# Mutating an antibody Fv against a bacterial DUF503 domain-containing protein

Target sequence: MFIYCLEIHLALPCFSLKEKRGIVKSITGRARNRFNVSCAEVARQDNPRVAVLGFVTISPDKGLARTALERVEDWIYEEWPDVEITGEDISLV

Starting heavy (HC) and light (LC) chains, each numbered sequentially: VH: EVQLVESGGGLVQPGGSLRLSCAASGYTFTDYYINWVRQAPGKGLEWVGWIDAGTGTPTYAADFKRRFTFSLDTSKSTAYLQMNSLRAEDTAVYYCAKSQGRRSPALLPLDVWGQGTLVTVSS VL: DIQLTQSPSSLSASVGDRVTITCSASQDIVFFLNWYQQKPGKAPKVLIYFADRLQSGVPSRFSGSGSGTDFTLTISSLQPEDFATYYCQQTQSLPLTFGQGTKVEIK

Computed backbone of the complex, before any changes:
Amino acid sequence: MFIYCLEIHLALPCFSLKEKRGIVKSITGRARNRFNVSCAEVARQDNPRVAVLGFVTISPDKGLARTALERVEDWIYEEWPDVEITGEDISLV
Amino acid sequence: EVQLVESGGGLVQPGGSLRLSCAASGYTFTDYYINWVRQAPGKGLEWVGWIDAGTGTPTYAADFKRRFTFSLDTSKSTAYLQMNSLRAEDTAVYYCAKSQGRRSPALLPLDVWGQGTLVTVSS
Amino acid sequence: DIQLTQSPSSLSASVGDRVTITCSASQDIVFFLNWYQQKPGKAPKVLIYFADRLQSGVPSRFSGSGSGTDFTLTISSLQPEDFATYYCQQTQSLPLTFGQGTKVEIK
């Protein structure tokens, strides 16, 4: 049993927490529907210009777990062109 | 080639009005923001505001909101800055500049600038 | 509004010198800080974005550092074409604001 975590850092095109909440909820909600992941905003909740999102998945296969999280990162890049990925880390838990 | 060309600057008396143009070429105009930045002679840069070329939604720095109006003609890939009730302190070179990021105002820098157009407000 | 204070306001340097310019913000701007170069009679040109990322086509002698409120632009070996005025700009909050500029002159 393998558990992988993606920590992704985003710069956001918004200047209010209301706008940020909409973007973050859209990303995390759509990710849960499209991928086998649990996810949340894990830091910097009080700054509308940045977000730190965590994504986790479980698999009997290391390669499949890691690849699933790489697909989440690619999907964010493709589907939110208004958001800039400023850092990422995929690690075994 | 991505280009912005300002025009419409000149000499105007205090209380007068002037409309500046920013003609864009070499990219999809409606995908980006157009910023207006001014620089008084011998002084630093001052952000006037921006307009989303896709929606026409403007945002102004507070000092300009009452006297300056942004608009677009998307069929000509052109942004406009209407300046009213001009004062001597509005004397400056006015630049338009394109945001680098598609639909991402203020995430990526202003990567393409026009050469500027001089507005002189003097009696 | 977020104020940006550059230091020094001007400096004189020789070709080959290491030049350091600082930008201090009145409140936390994380990494939302750009550096622009402006030569007399020309529009500004971006050098650095997100505090430390080099814009495409900009020479590697330019570098940026810092986060939070204190930021630095460094020119590792000053060249003749680097004599210009340098501006920092924050994009954390509206209105967008610039520093007052730092003029780099030939000694």

All structures and outcomes here come from comparing computed predictions, not from measurement.

## HC L107D + LC F31V+Q92Y+L94T

Q: Would the binder be predicted to bind better or worse after these mutations?

A: Far worse. The candidate has no reliable pose. HC L107 originally rests against target A11, L12 and P13, where a charged aspartate is probably costly to bury. LC positions 31 and 94 also lose hydrophobic bulk, so no single mutation can be blamed.

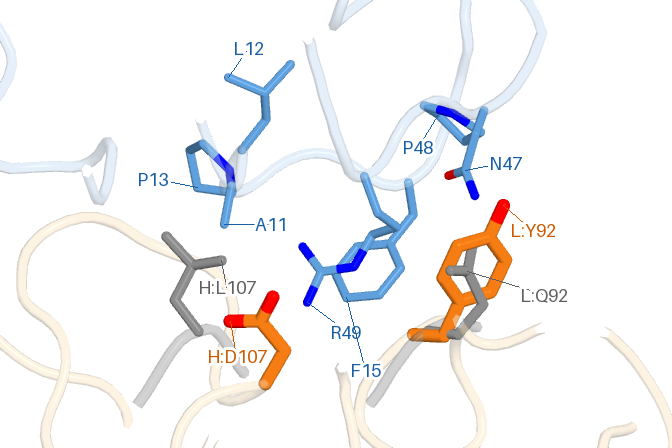
HC L107D and LC Q92Y on the earlier pose (old side chains gray, new orange), with target A11, L12, P13, N47 and R49 in blue. Each close-up shows one of several predicted models, with close polar atoms joined by dashes; some don't hold up in repeat predictions, and the text doesn't count them.

## HC W50L + LC T91Q+Q92T+S93I

Q: Is this candidate predicted to bind more strongly?

A: No, more weakly. HC L50 only grazes target F15, which the tryptophan covered, and LC T92 loses the hydrogen bond to target N47. The pose shifts, and new contacts, including LC Q91 with target F15 and LC I93 with target P48, apparently fail to compensate.

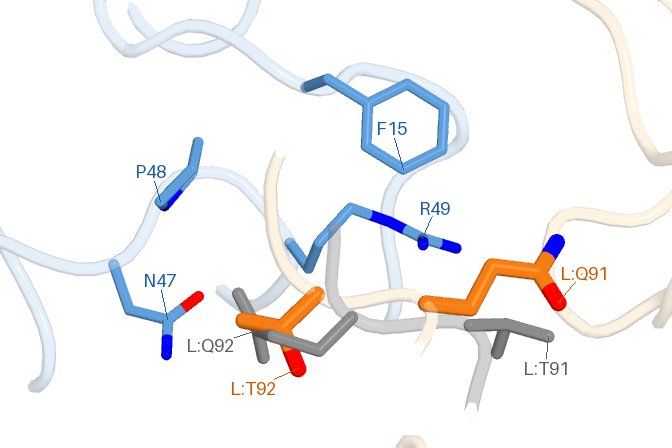
LC Q92T+T91Q with target F15, N47, P48 and R49.

## LC F32D

Q: Does LC F32D make predicted binding tighter or looser?

A: Much looser, with no dependable pose. In CDR-L1, LC F32 lies against target A11, R49 and V50. Aspartate could in principle pair with the arginine, but this site seems to need the ring's broad nonpolar surface.

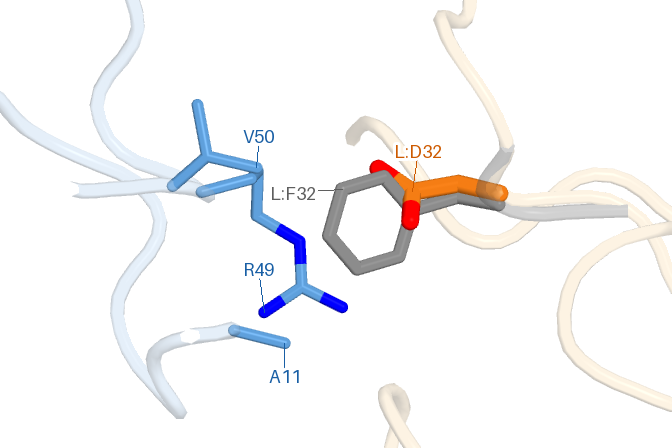
LC F32D on the earlier pose, with target A11, R49 and V50.

## HC R102Y + LC F31W+R53M+L94Y

Q: True or false: these mutations change predicted binding very little.

A: False; it deteriorates sharply, and the placement becomes uncertain. LC F31 originally meets target A11 and T86, while LC L94 meets target F15. Larger rings may crowd these spots, although two binder arginines also disappear.

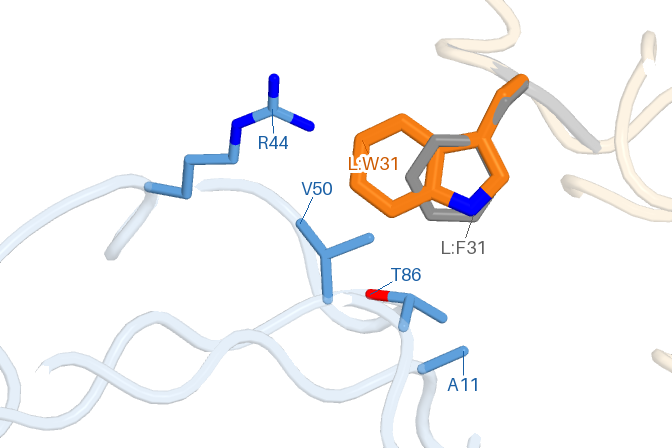
LC F31W on the earlier pose, with target A11, R44, V50 and T86.

## HC L108G + LC Q92Y+L96F

Q: Where does this candidate stand against the running best in predicted binding?

A: Ahead, and all three mutations carry forward. In CDR-L3, LC Y92 keeps the hydrogen bond to target N47, adding packing there and a backbone hydrogen bond to target R49. LC F96 reaches target F15, which leucine did not. Either ring may help, though their effects cannot be separated from that of HC L108G, which has no lasting contact before or after.

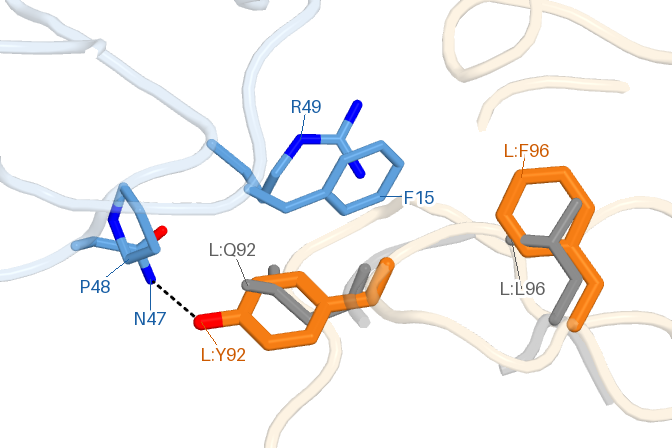
LC Q92Y+L96F with target F15, N47, P48 and R49.

## HC S104V + LC F50T+F96V

Q: What is the impact on computed binding strength?

A: It decreases. In CDR-L2, LC T50 gives up the ring's contacts with target A11, E84 and T86, and LC V96 no longer reaches target F15. A new salt bridge from LC R53 to target E84 seems insufficient to replace the lost packing.

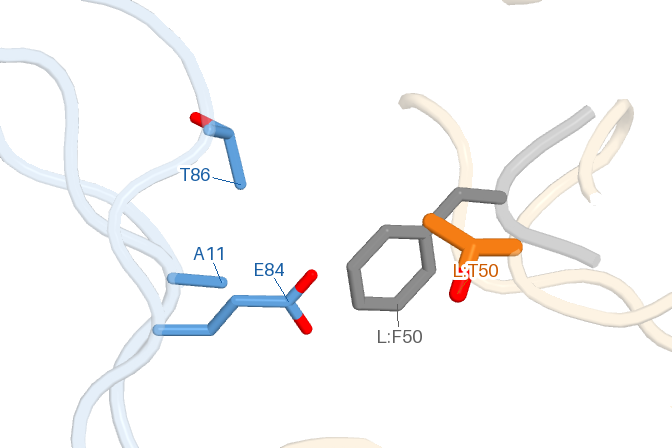
LC F50T with target A11, E84 and T86.

## HC R102M+L107Y + LC F96L

Q: Should we expect better or worse binding after these mutations?

A: Far worse, by prediction. HC position 107 trades nonpolar target A11, L12 and V83 for E84, suggesting that tyrosine fits the leucine's place poorly. LC position 96 also loses target F15, and LC R53 loses its hydrogen bond to the target T86 backbone.

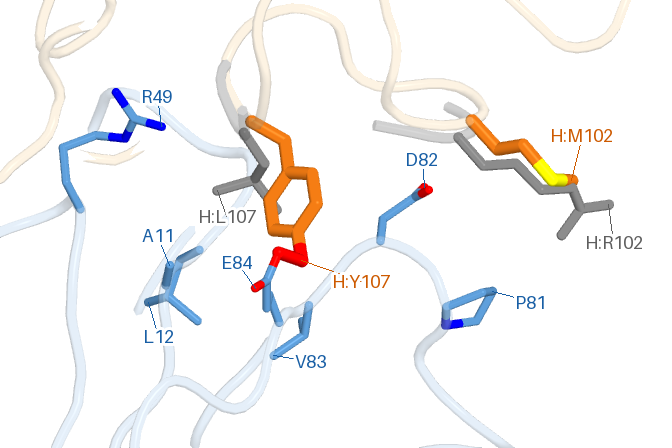
HC L107Y+R102M with target A11, L12, D82, V83 and E84.

## HC G54D+T57D+P109V + LC D52N

Q: Is this candidate predicted to bind more strongly?

A: Yes, and it becomes the running best. None of these positions steadily touches the target before or after, so the effect may be indirect. CDR-H3 rearranges its contacts: HC P105 gains target A11 and L12 and takes over HC A106's backbone hydrogen bond to target R49. Which mutation is responsible is unclear.

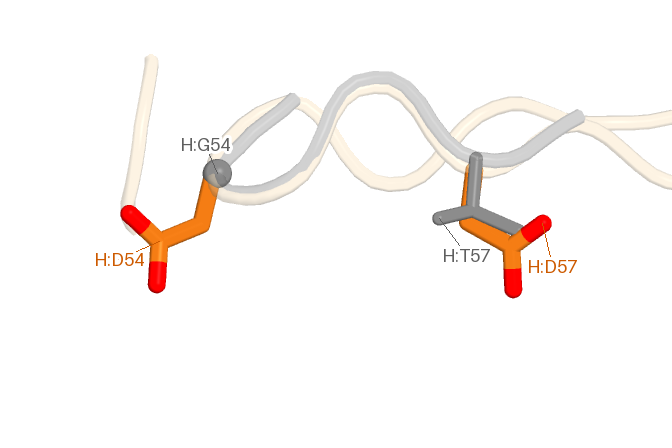
HC G54D+T57D, with the old binder on the new pose and no target residue near enough to draw.

## LC F32E

Q: Is LC F32E modelled to bind more tightly or more loosely than the running best?

A: Far more loosely, without a trustworthy pose. Glutamate reaches farther than aspartate, yet apparently it too cannot replace the ring against target R49 and V50.

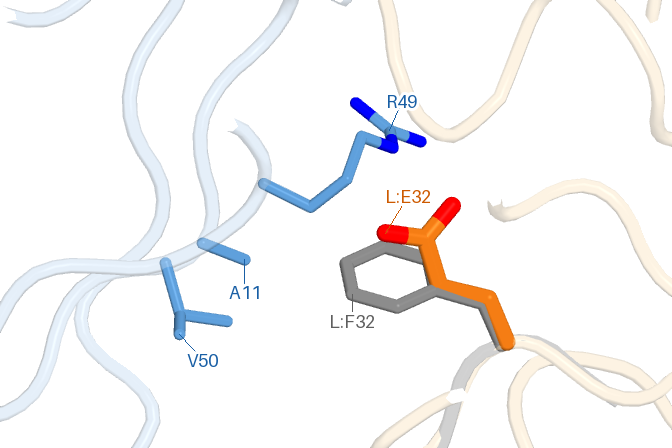
LC F32E on the earlier pose, with target A11, R49 and V50.

## HC R102K+S104P+P105Y + LC V30L

Q: True or false: predicted binding hardly changes.

A: False; it falls steeply. HC P104 now lies against target A11, L12, P13 and E84, while HC Y105 meets target E84 and loses the proline's backbone hydrogen bond to target R49. HC R103 gains a salt bridge to target E84, but LC D28 loses one to target R44, and LC F31 leaves target A11 and V50. The altered CDR-H3 may disturb CDR-L1's fit.

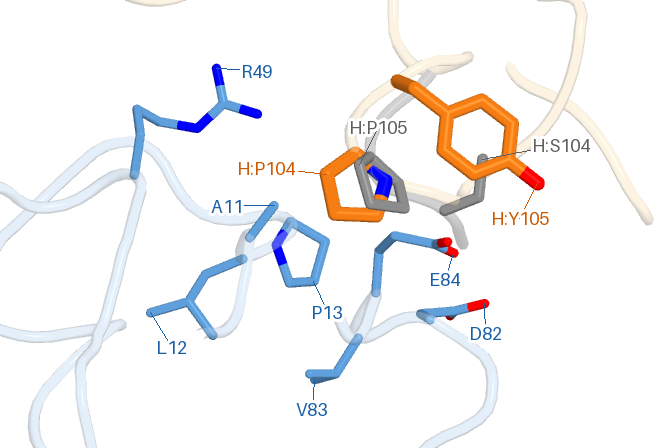
HC P105Y+S104P, with the old binder on the new pose, beside target A11, L12, P13, R49 and E84.

## HC T55D+P105K + LC F96L

Q: Where do the predictions place this candidate relative to the running best?

A: Far behind, with no settled pose. Lysine brings charge where HC P105 touched nonpolar target A11 and L12, and the LC F96 ring beside target F15 is removed. Either could contribute.

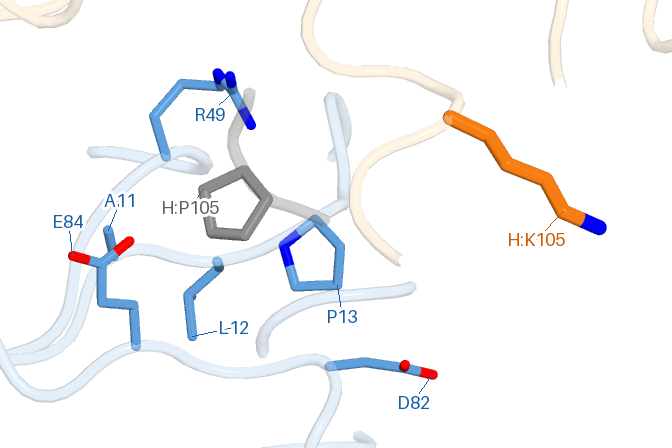
HC P105K on the earlier pose, with target A11, L12, P13 and R49.

## HC S104G + LC D28G+R53T

Q: How do these mutations affect modelled binding strength?

A: It decreases greatly, and no pose is convincing. The LC mutations remove salt bridges from LC D28 to target R44 and from LC R53 to target E84. Two new glycines may also loosen the loops.

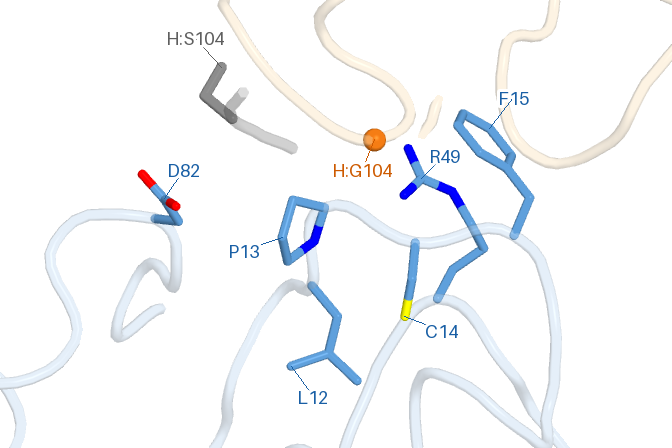
HC S104G on the earlier pose, with target P13, F15 and D82.

## LC F32L

Q: Would predicted binding be better or worse after LC F32L?

A: Much worse. Leucine still touches target R49 but loses target V50. Hydrophobic character alone seems inadequate here; the ring's size and flat shape probably matter.

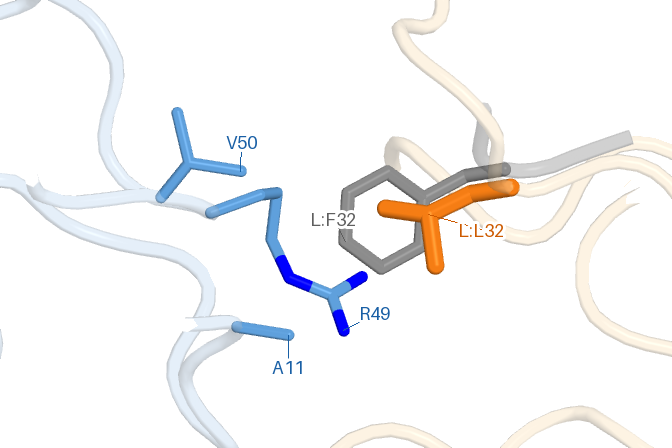
LC F32L with target A11, R49 and V50.

## HC S99M

Q: Is HC S99M predicted to strengthen binding?

A: Yes, and it is kept. Neither side chain steadily contacts the target, so methionine may act by reshaping CDR-H3. HC S104 gains packing and a hydrogen bond to the backbone at target D82. HC P105 picks up target P13 while releasing target A11, L12 and R49.

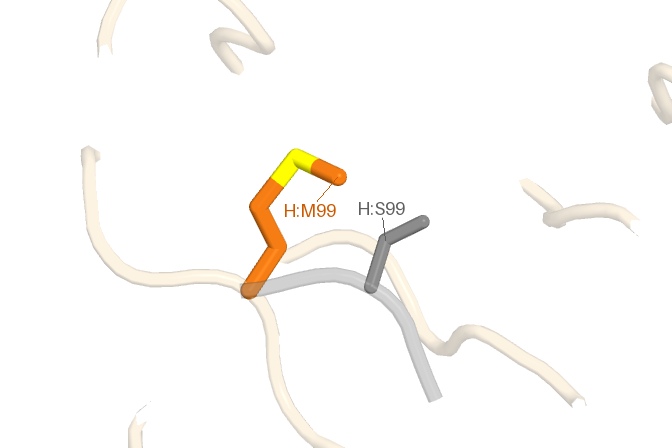
HC S99M, with no target residue near enough to draw.

## HC P105K

Q: On its own, does HC P105K tighten or loosen predicted binding?

A: It loosens it. Lysine abandons the proline's contacts with target P13 and F15, and neighbouring HC S104 loses its hydrogen bond to target D82. Proline likely supplies both nonpolar surface and a constrained loop shape.

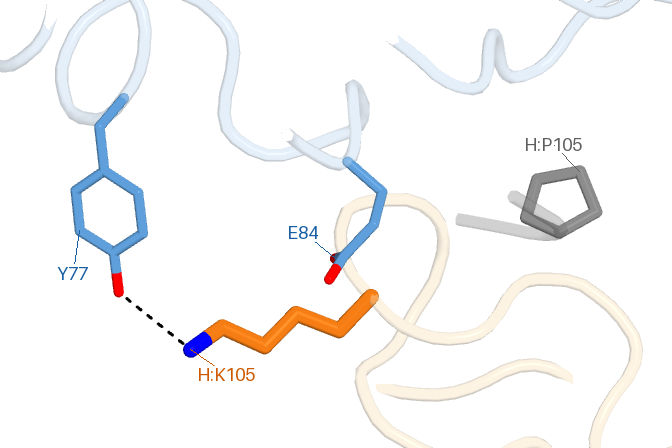
HC P105K, with the old binder on the new pose, beside target Y77 and E84.

## LC F32S

Q: True or false: LC F32S has little effect on computed binding.

A: False; it deteriorates greatly. Serine holds none of the ring's contacts with target A11, R49 and V50, and LC F31 also loses target V50 and T86, although CDR-H3 gains some contacts. Since serine is uncharged, the missing ring is the likeliest explanation common to all four replacements.

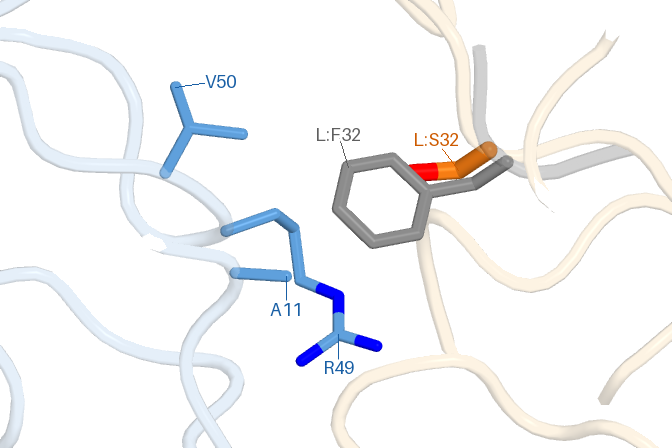
LC F32S with target A11, R49 and V50.

## LC F96Y

Q: Where does LC F96Y stand in predicted binding?

A: About level with the running best, which keeps phenylalanine. Tyrosine loses steady contact with target F15, while HC A106 gains target L12. These changes may offset each other, or the lost contact may matter little.

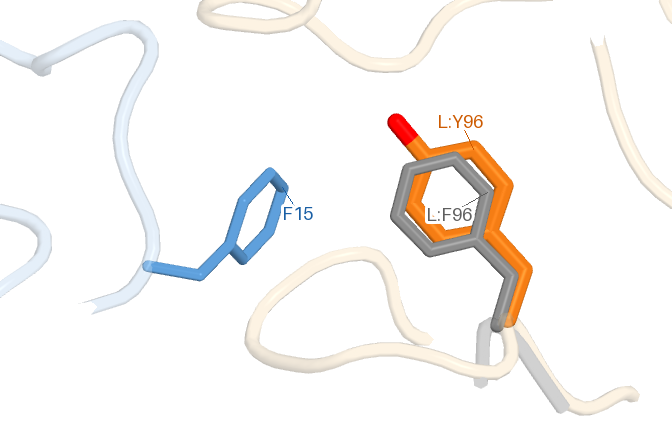
LC F96Y with target F15.

## The resulting design

The overall best carries HC G54D+T57D+S99M+L108G+P109V and LC D52N+Q92Y+L96F. It is predicted to bind far better than the start, with a confidently modelled interface.

Final sequence: VH: EVQLVESGGGLVQPGGSLRLSCAASGYTFTDYYINWVRQAPGKGLEWVGWIDADTGDPTYAADFKRRFTFSLDTSKSTAYLQMNSLRAEDTAVYYCAKMQGRRSPALGVLDVWGQGTLVTVSS VL: DIQLTQSPSSLSASVGDRVTITCSASQDIVFFLNWYQQKPGKAPKVLIYFANRLQSGVPSRFSGSGSGTDFTLTISSLQPEDFATYYCQQTYSLPFTFGQGTKVEIK

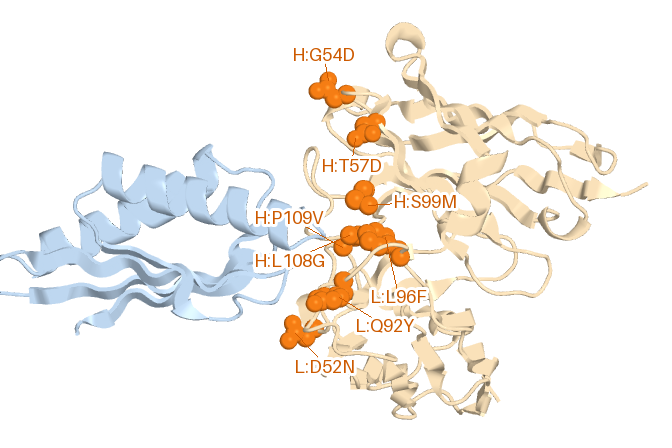
The final complex, with the target pale blue, the binder pale orange and mutated side chains as orange spheres.

## What this target wants

The predictions most clearly favor phenylalanine at LC 32, against target A11, R49 and V50, and proline at HC 105, against target P13 and F15. They also favor methionine at HC 99, apparently as loop support.

Evidence from grouped mutations is less certain. It favors aromatic LC F31 and F50 near target T86, LC Y92 for packing and hydrogen bonds at target N47 and R49, leucine at HC 107, and hydrophobic HC W50 and LC L94 around target F15. LC 96 tolerates phenylalanine or tyrosine.

The predictions argue against acidic, small or aliphatic replacements at LC 32, lysine at HC 105 and, more tentatively, charge at HC 107 or removing LC D28 and R53 together.